Changing a minibinder against CtsR

The target is the transcriptional regulator CtsR from Bacillota, or possibly one domain of it.

Target sequence: MWSLADEMENWIKELLGAAEEGVVELRRSELASRFSCVPSQVTYVLTTRFVPERGYRVESHRGAGGYIRIVKLPRTDCRARLASRVGNRLSEREALSLVADLCRAGLIDEAAGRYLALVLRDEALGLPAALAAEVRARMLFTLLANV

Starting binder sequence: NKKKKKKKFAFIFIKIFKEVFELLLKYAGLSDDNVKNFFNNTFKSLKKLIKDDDDDMDDFFDEIREELRKVFKFIREAVKKKKS

Every structure and outcome here comes from computation, and no affinity has been measured.

1. Q: Up, down or flat: predicted binding after changing the binder's Val20 to Ser and Asp58 to Trp? A: Down from the parent, the best design so far. Val20 rests against the target's Val135 and Met139, which the small, polar Ser only grazes. Trp58 finds no lasting partner, and the binder repositions. Lost hydrophobic contact is a plausible cause.

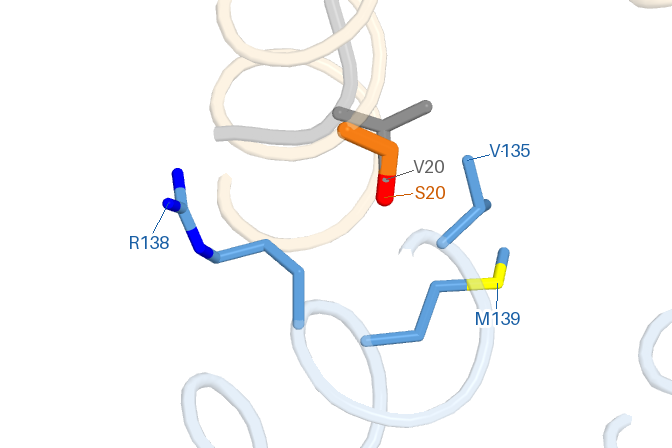
Val20 to Ser, with the old side chain gray, the new one orange, and target Val135, Arg138 and Met139 blue. These views use one predicted model apiece and draw its polar contacts as dashes; the description keeps to bonds found in a majority of the models.

2. Q: Do Lys2 to Ile and Phe9 to Trp leave predicted affinity intact? A: It actually rises sharply, and this variant becomes the parent. Trp9 keeps Phe's contacts with target Ile108 and Ala112, and its larger ring also reaches Leu143. Position 2 stays off the interface, so fuller coverage of this hydrophobic patch is the likelier explanation.

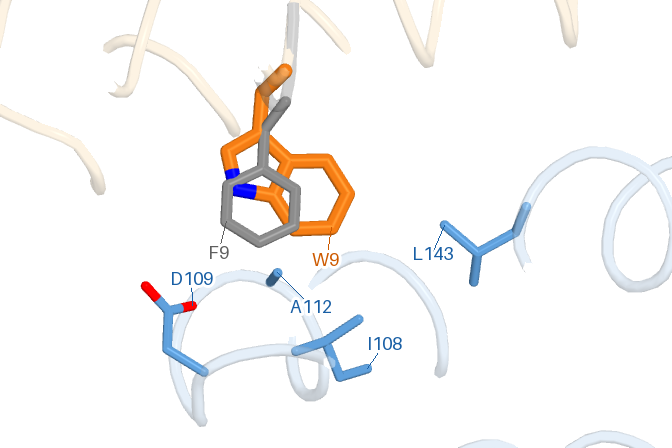
Phe9 to Trp, with target Ile108, Asp109, Ala112 and Leu143.

3. Q: Do Trp9 to Phe and Phe72 to Tyr make a stronger, weaker or unchanged binder in the model? A: Weaker. Phe9 trades target Ile108 for Leu116. Phe72 lies against target Leu125 and Val135, but Tyr loses both, perhaps because its hydroxyl suits that nonpolar surface poorly. The binder also shifts, so either change could be responsible.

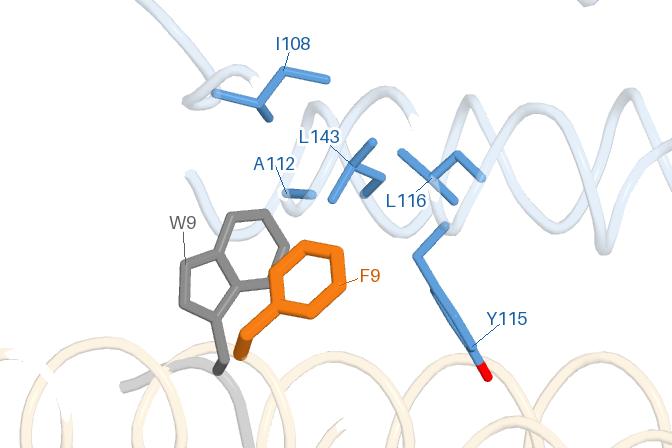
Trp9 to Phe, with target Ile108, Ala112, Leu116 and Leu143.

4. Q: In which direction do Leu23 to Val and Phe72 to Asn push predicted binding? A: Steeply downward. Val23 keeps target Glu134 and Arg138 but loses Val135. The small, polar Asn72 replaces none of the ring's contacts with target Leu125 and Val135. The binder moves, and its Asp58 loses a salt bridge to target Arg114.

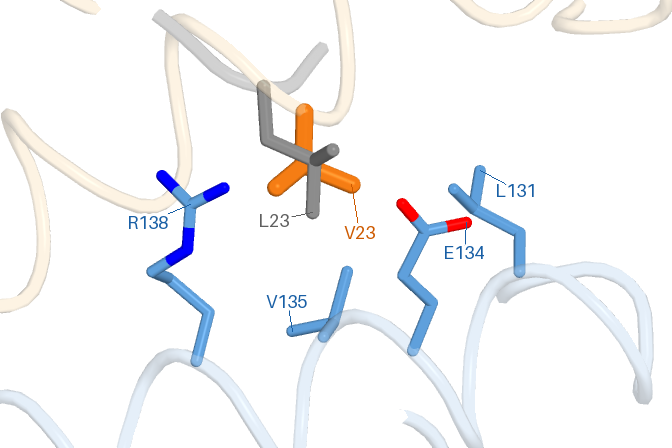
Leu23 to Val, with target Leu131, Glu134, Val135 and Arg138.

5. Q: Are Leu23 to Tyr and Leu68 to Phe predicted to be beneficial, detrimental or neutral? A: About neutral, so the parent stays. Tyr23 hydrogen-bonds to target Glu134 but gives up Val135. Phe68 adds target Tyr115 and Met139 to Leu's contact with Val119, while binder Asp62 loses its hydrogen bond to Tyr115. The gains and losses may cancel.

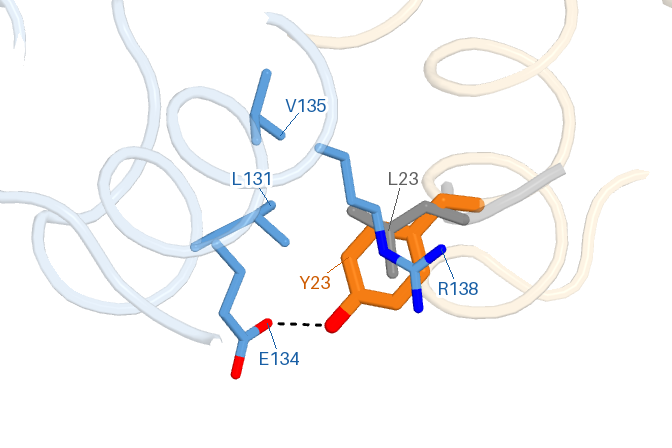
Leu23 to Tyr, with target Leu131, Glu134, Val135 and Arg138.

6. Q: Is predicted binding up, down or flat after Leu23 to Val and Asn41 to Gln? A: Up, and both changes carry forward. Val23 now meets target Leu131, Val135 and Arg138, while position 41 stays off the interface. Binder Lys26 gains a salt bridge to target Glu134, and Phe72 reaches Met139. The shorter side chain may let its neighbours settle differently. This also points to Asn72 as the trouble in variant 4.

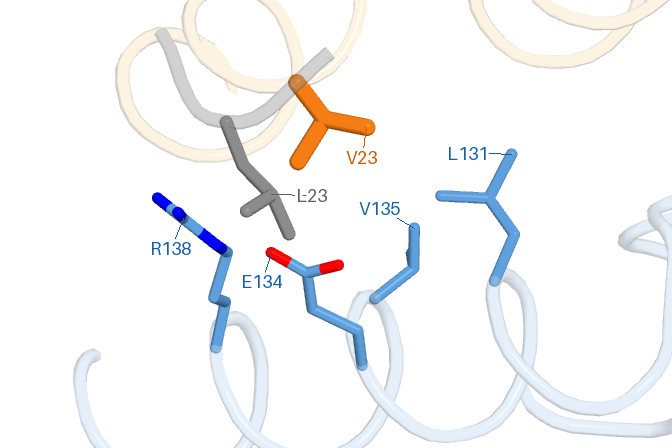
Leu23 to Val, with target Leu131, Glu134, Val135 and Arg138.

7. Q: Does predicted affinity survive Ile16 to Phe and Glu19 to Tyr? A: No, it drops sharply. Phe16 keeps target Met139 but exchanges Thr142 for Val135. Uncharged Tyr19 cannot reproduce Glu's salt bridge to target Arg138, and binder Lys15 loses its hydrogen bond to target Asn146. Losing these polar links probably hurts, as may the added bulk.

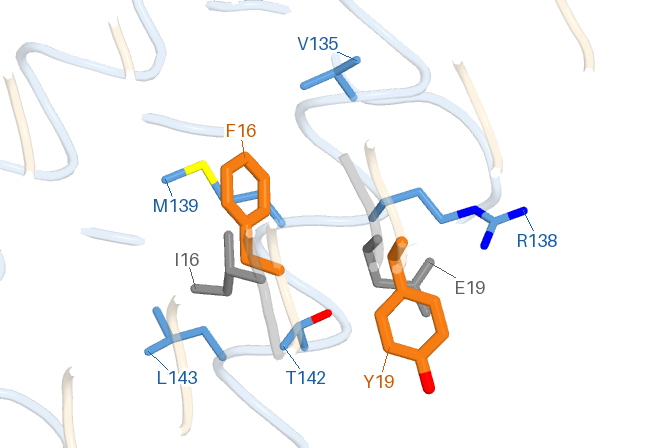
Ile16 to Phe and Glu19 to Tyr, with target Val135, Arg138, Met139 and Thr142.

8. Q: Stronger, weaker or no change: what is predicted for Leu49 to Ile and Phe72 to Ser? A: Much weaker. Position 49 has no lasting contact either way. Phe72 spans target Leu125 and Met139, whereas Ser only brushes Ala124 and Leu125, presumably leaving that hydrophobic space unfilled.

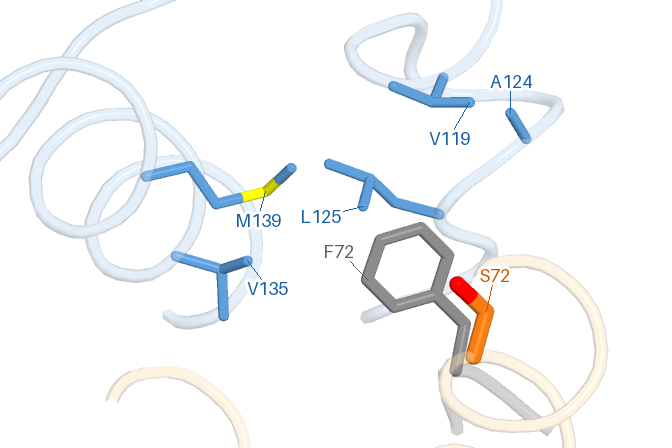
Phe72 to Ser, with target Ala124, Leu125, Val135 and Met139.

9. Q: Which way do Phe61 to Met and Arg65 to Lys move predicted binding? A: Far downward. Met61 keeps target Ala112 and Tyr115 but loses Ala111, and Lys65 keeps target Val119 but loses Leu118. Hydrophobic character and charge are both preserved, which suggests that the flat ring, the longer Arg side chain, or both matter for their shape.

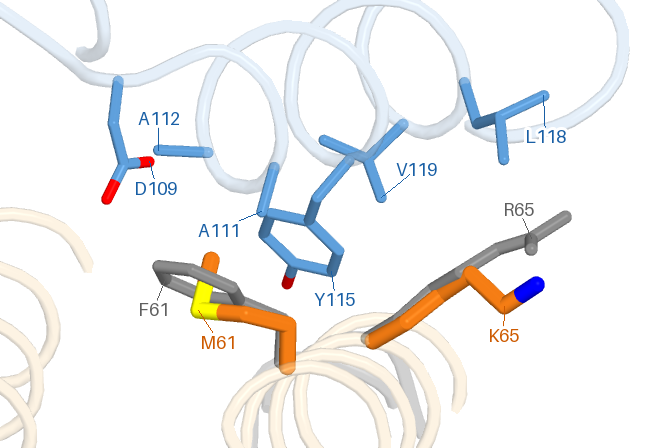
Phe61 to Met and Arg65 to Lys, with target Ala111, Tyr115, Leu118 and Val119.

10. Q: Beneficial, detrimental or neutral: which prediction fits Ile16 to Ala and Glu19 to Thr? A: Strongly detrimental. The variant cannot be placed reliably on the target, so its contacts are unknown. Ala probably lacks the reach of Ile16 toward target Met139 and Thr142, and Thr has no charge to pair with Arg138.

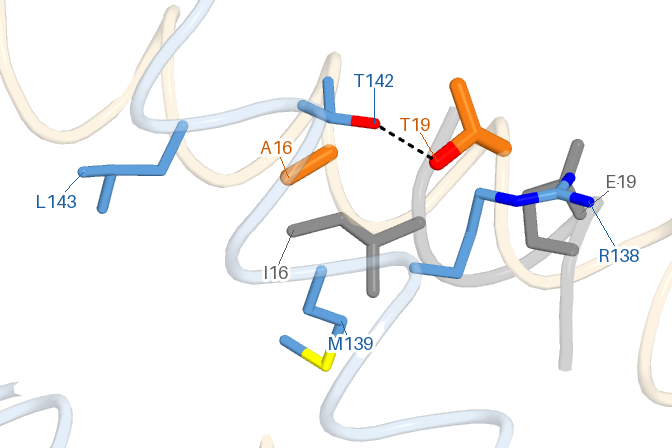
Ile16 to Ala and Glu19 to Thr, with target Arg138, Met139, Thr142 and Leu143.

11. Q: After Trp9 to Lys and Val23 to Gly, is modelled binding up, down or flat? A: Far down, with no trustworthy arrangement of the complex. Lys would bring a charge to the target's nonpolar Ile108, Ala112 and Leu143. Gly removes the side chain facing target Leu131 and Val135 and may also loosen the binder's first helix.

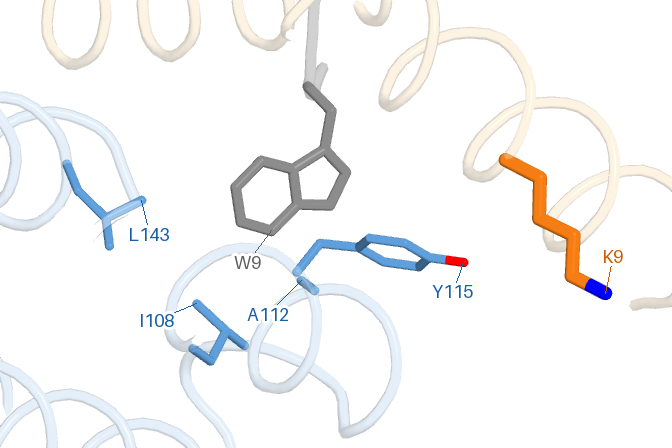
Trp9 to Lys, with the variant laid onto the parent's pose beside target Ile108, Ala112 and Leu143.

12. Q: Is predicted affinity preserved by Ile12 to Phe and Phe13 to Ala? A: No, it falls steeply, and the binding arrangement is uncertain. In the parent, Ile12 meets target Leu143 and Asn146, and Phe13 meets Leu116. Moving the ring one position along may crowd the first site and empty the second.

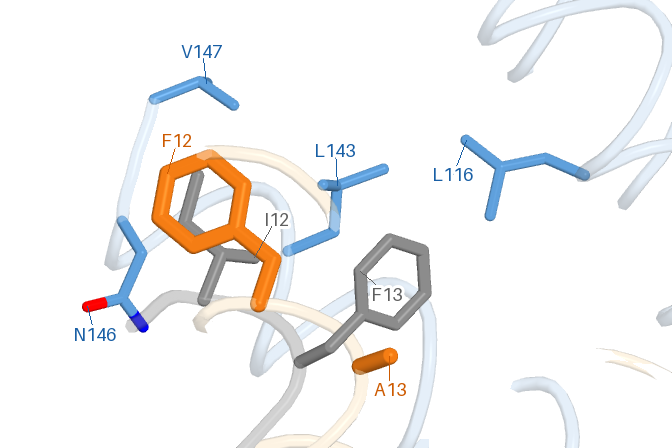
Ile12 to Phe and Phe13 to Ala, with target Leu116, Leu143 and Asn146.

13. Q: Would the model call the binder stronger, weaker or unchanged with Lys26 to Gln and Phe61 to Ser? A: Much weaker. Gln26 removes a like-charge encounter with target Arg138, but also the salt bridge to Glu134. Ser61 loses the ring's hold on target Ala111, Ala112 and Tyr115, and the binder sits differently. Any relief from repulsion seems outweighed.

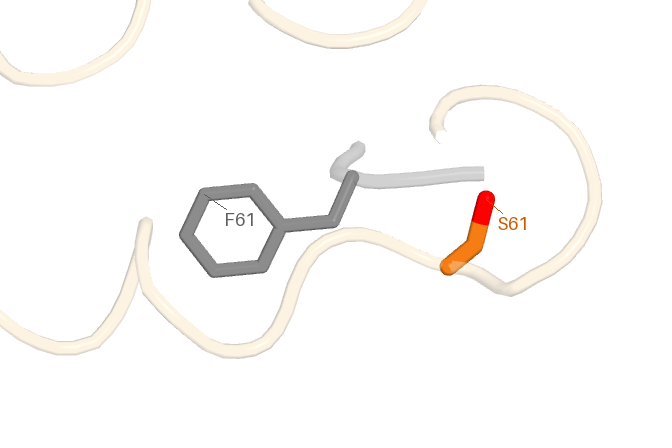
Phe61 to Ser, with the old binder laid onto the new pose and no target residue near enough to draw.

14. Q: Where do Val20 to Phe and Leu68 to Ile send predicted binding? A: Downward. Phe20 adds target Val135 to its contact with Met139, and Ile68 still touches target Val119. Binder Phe72, however, exchanges Met139 for Val119. The new ring may compete for space, though the contacts do not clearly explain the decline.

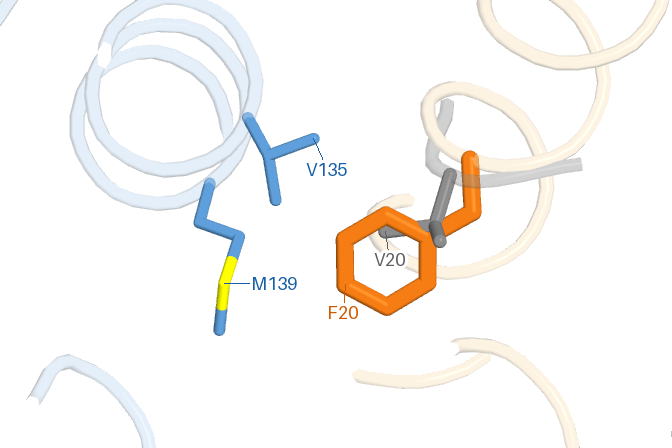
Val20 to Phe, with target Val135 and Met139.

15. Q: Should Asp58 to Ser and Phe61 to Gln be labelled beneficial, detrimental or neutral for predicted binding? A: Strongly detrimental. Ser58 gives up the salt bridge to target Arg114, and polar Gln61 keeps none of Phe's contacts with target Ala111, Ala112 and Tyr115. This end of the binder's third helix appears to lose its anchorage.

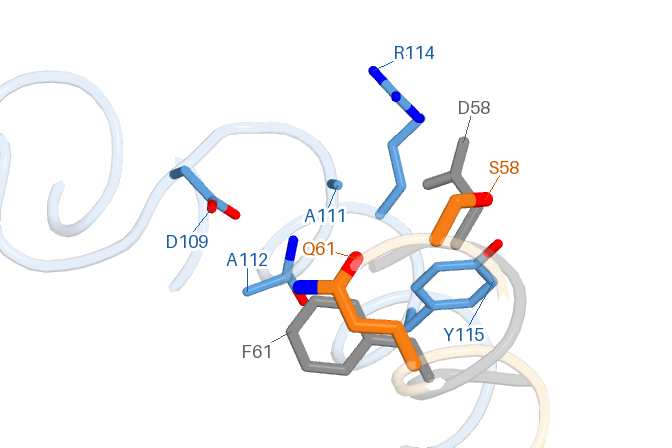
Asp58 to Ser and Phe61 to Gln, with target Ala111, Ala112, Arg114 and Tyr115.

16. Q: Up, down or flat: computed binding after Asp33 to Lys, Ile64 to Leu and Phe72 to Ser? A: Far down. Position 33 stays off the interface, and Leu64 gains target Tyr115. Ser72 hydrogen-bonds to the backbone of target Ala124, but that apparently cannot replace the ring's contacts with Leu125 and Met139. Binder Arg76 also loses its hydrogen bond to the Leu125 backbone.

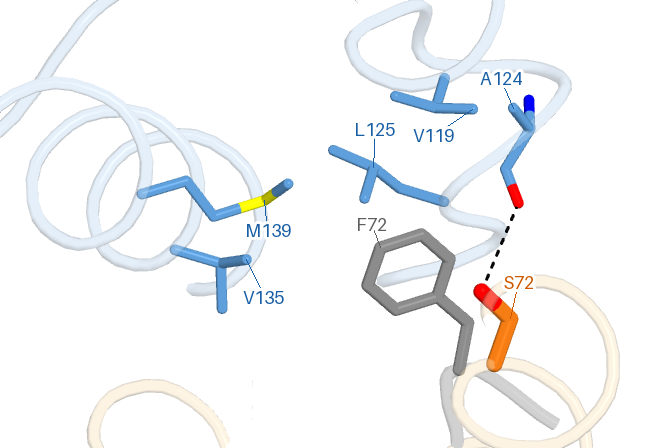
Phe72 to Ser, with target Ala124, Leu125, Val135 and Met139.

17. Q: Do Leu24 to Val, Leu68 to Gln and Lys82 to Tyr leave expected affinity intact? A: It increases, and all three enter the new parent. Gln68 keeps Leu's contact with target Val119 while hydrogen-bonding to that residue's backbone and to Tyr115. Positions 24 and 82 have no lasting contacts, so an amide finding polar partners is the likeliest explanation, although it is not tested alone.

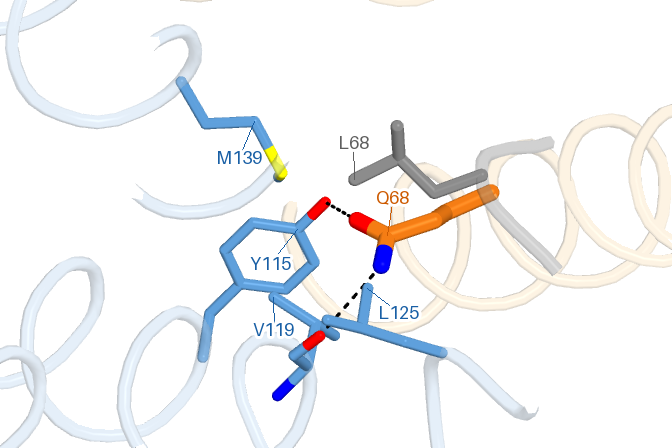
Leu68 to Gln, with target Tyr115, Val119, Leu125 and Met139.

18. Q: Do Ile64 to Leu and Phe72 to Ser give a stronger, weaker or unchanged binder, as predicted? A: Weaker. Leu64 touches target Tyr115 as Ile does. Ser72 merely skims target Ala124 and Leu125, where Phe engages Leu125, Leu127 and Val135. Binder Gln68 also loses both hydrogen bonds, suggesting that the ring helps hold it in position.

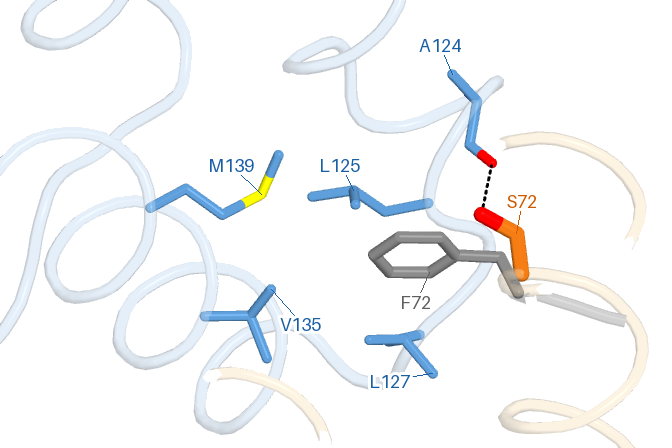
Phe72 to Ser, with target Ala124, Leu125, Leu127 and Val135.

19. Q: In which direction do Arg65 to Leu and Arg76 to Phe take predicted binding? A: Sharply downward. The shorter Leu65 keeps target Tyr115 but loses Leu118 and Val119. Arg76 hydrogen-bonds to the backbone of target Ala124 and Leu125, which a Phe side chain cannot do, and the ring only grazes the loop at Gly126 and Leu127. Both losses probably contribute.

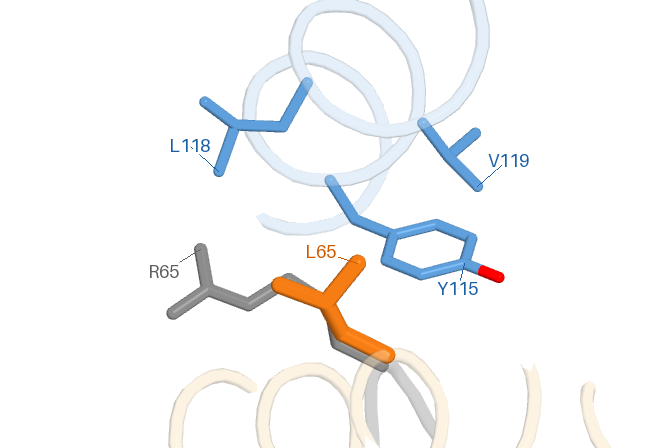
Arg65 to Leu, with target Tyr115, Leu118 and Val119.

The best design overall is variant 17, which has a confidently modelled interface and is predicted to bind far better than the start. It carries Lys2 to Ile, Phe9 to Trp, Leu23 to Val, Leu24 to Val, Asn41 to Gln, Leu68 to Gln and Lys82 to Tyr.

Final binder sequence: NIKKKKKKWAFIFIKIFKEVFEVVLKYAGLSDDNVKNFFNQTFKSLKKLIKDDDDDMDDFFDEIREEQRKVFKFIREAVKKYKS

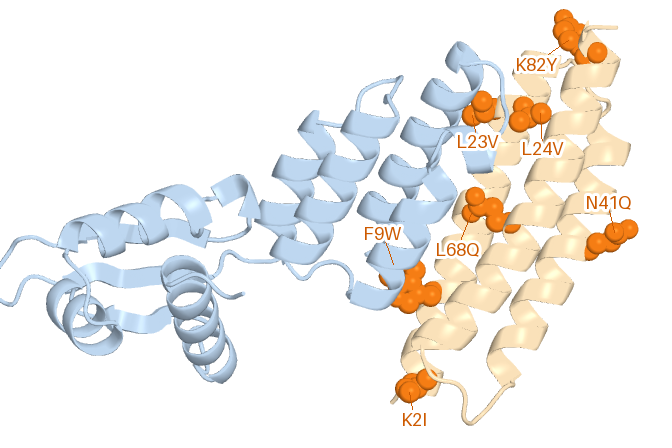
The whole final complex, with the target pale blue, the binder pale orange, and side chains that differ from the start as orange spheres.

The predictions favor a binder that covers CtsR's hydrophobic surface with its first and third helices, although changes made together leave individual contributions uncertain. On the first helix, they favor Trp9 against target Ile108, Ala112 and Leu143, a ring at 13, and aliphatic side chains at 12, 16, 20 and 23. On the third, they favor Phe61 against target Ala111, Ala112 and Tyr115, and Phe72 against Leu125, Leu127 and Val135.

Polar side chains are favored where they have partners. Binder Glu19 and Asp58 pair with target Arg138 and Arg114, Lys15 bonds to target Asn146, and Gln68 and Arg76 reach the target's backbone. Arg65 supplies length along target Tyr115, Leu118 and Val119.

The predictions argue against replacing the rings at binder positions 9, 61 and 72 with small or polar residues, adding rings at 12, 16 or 20, and giving up the salt bridges at 19 and 58 or the arginines at 65 and 76.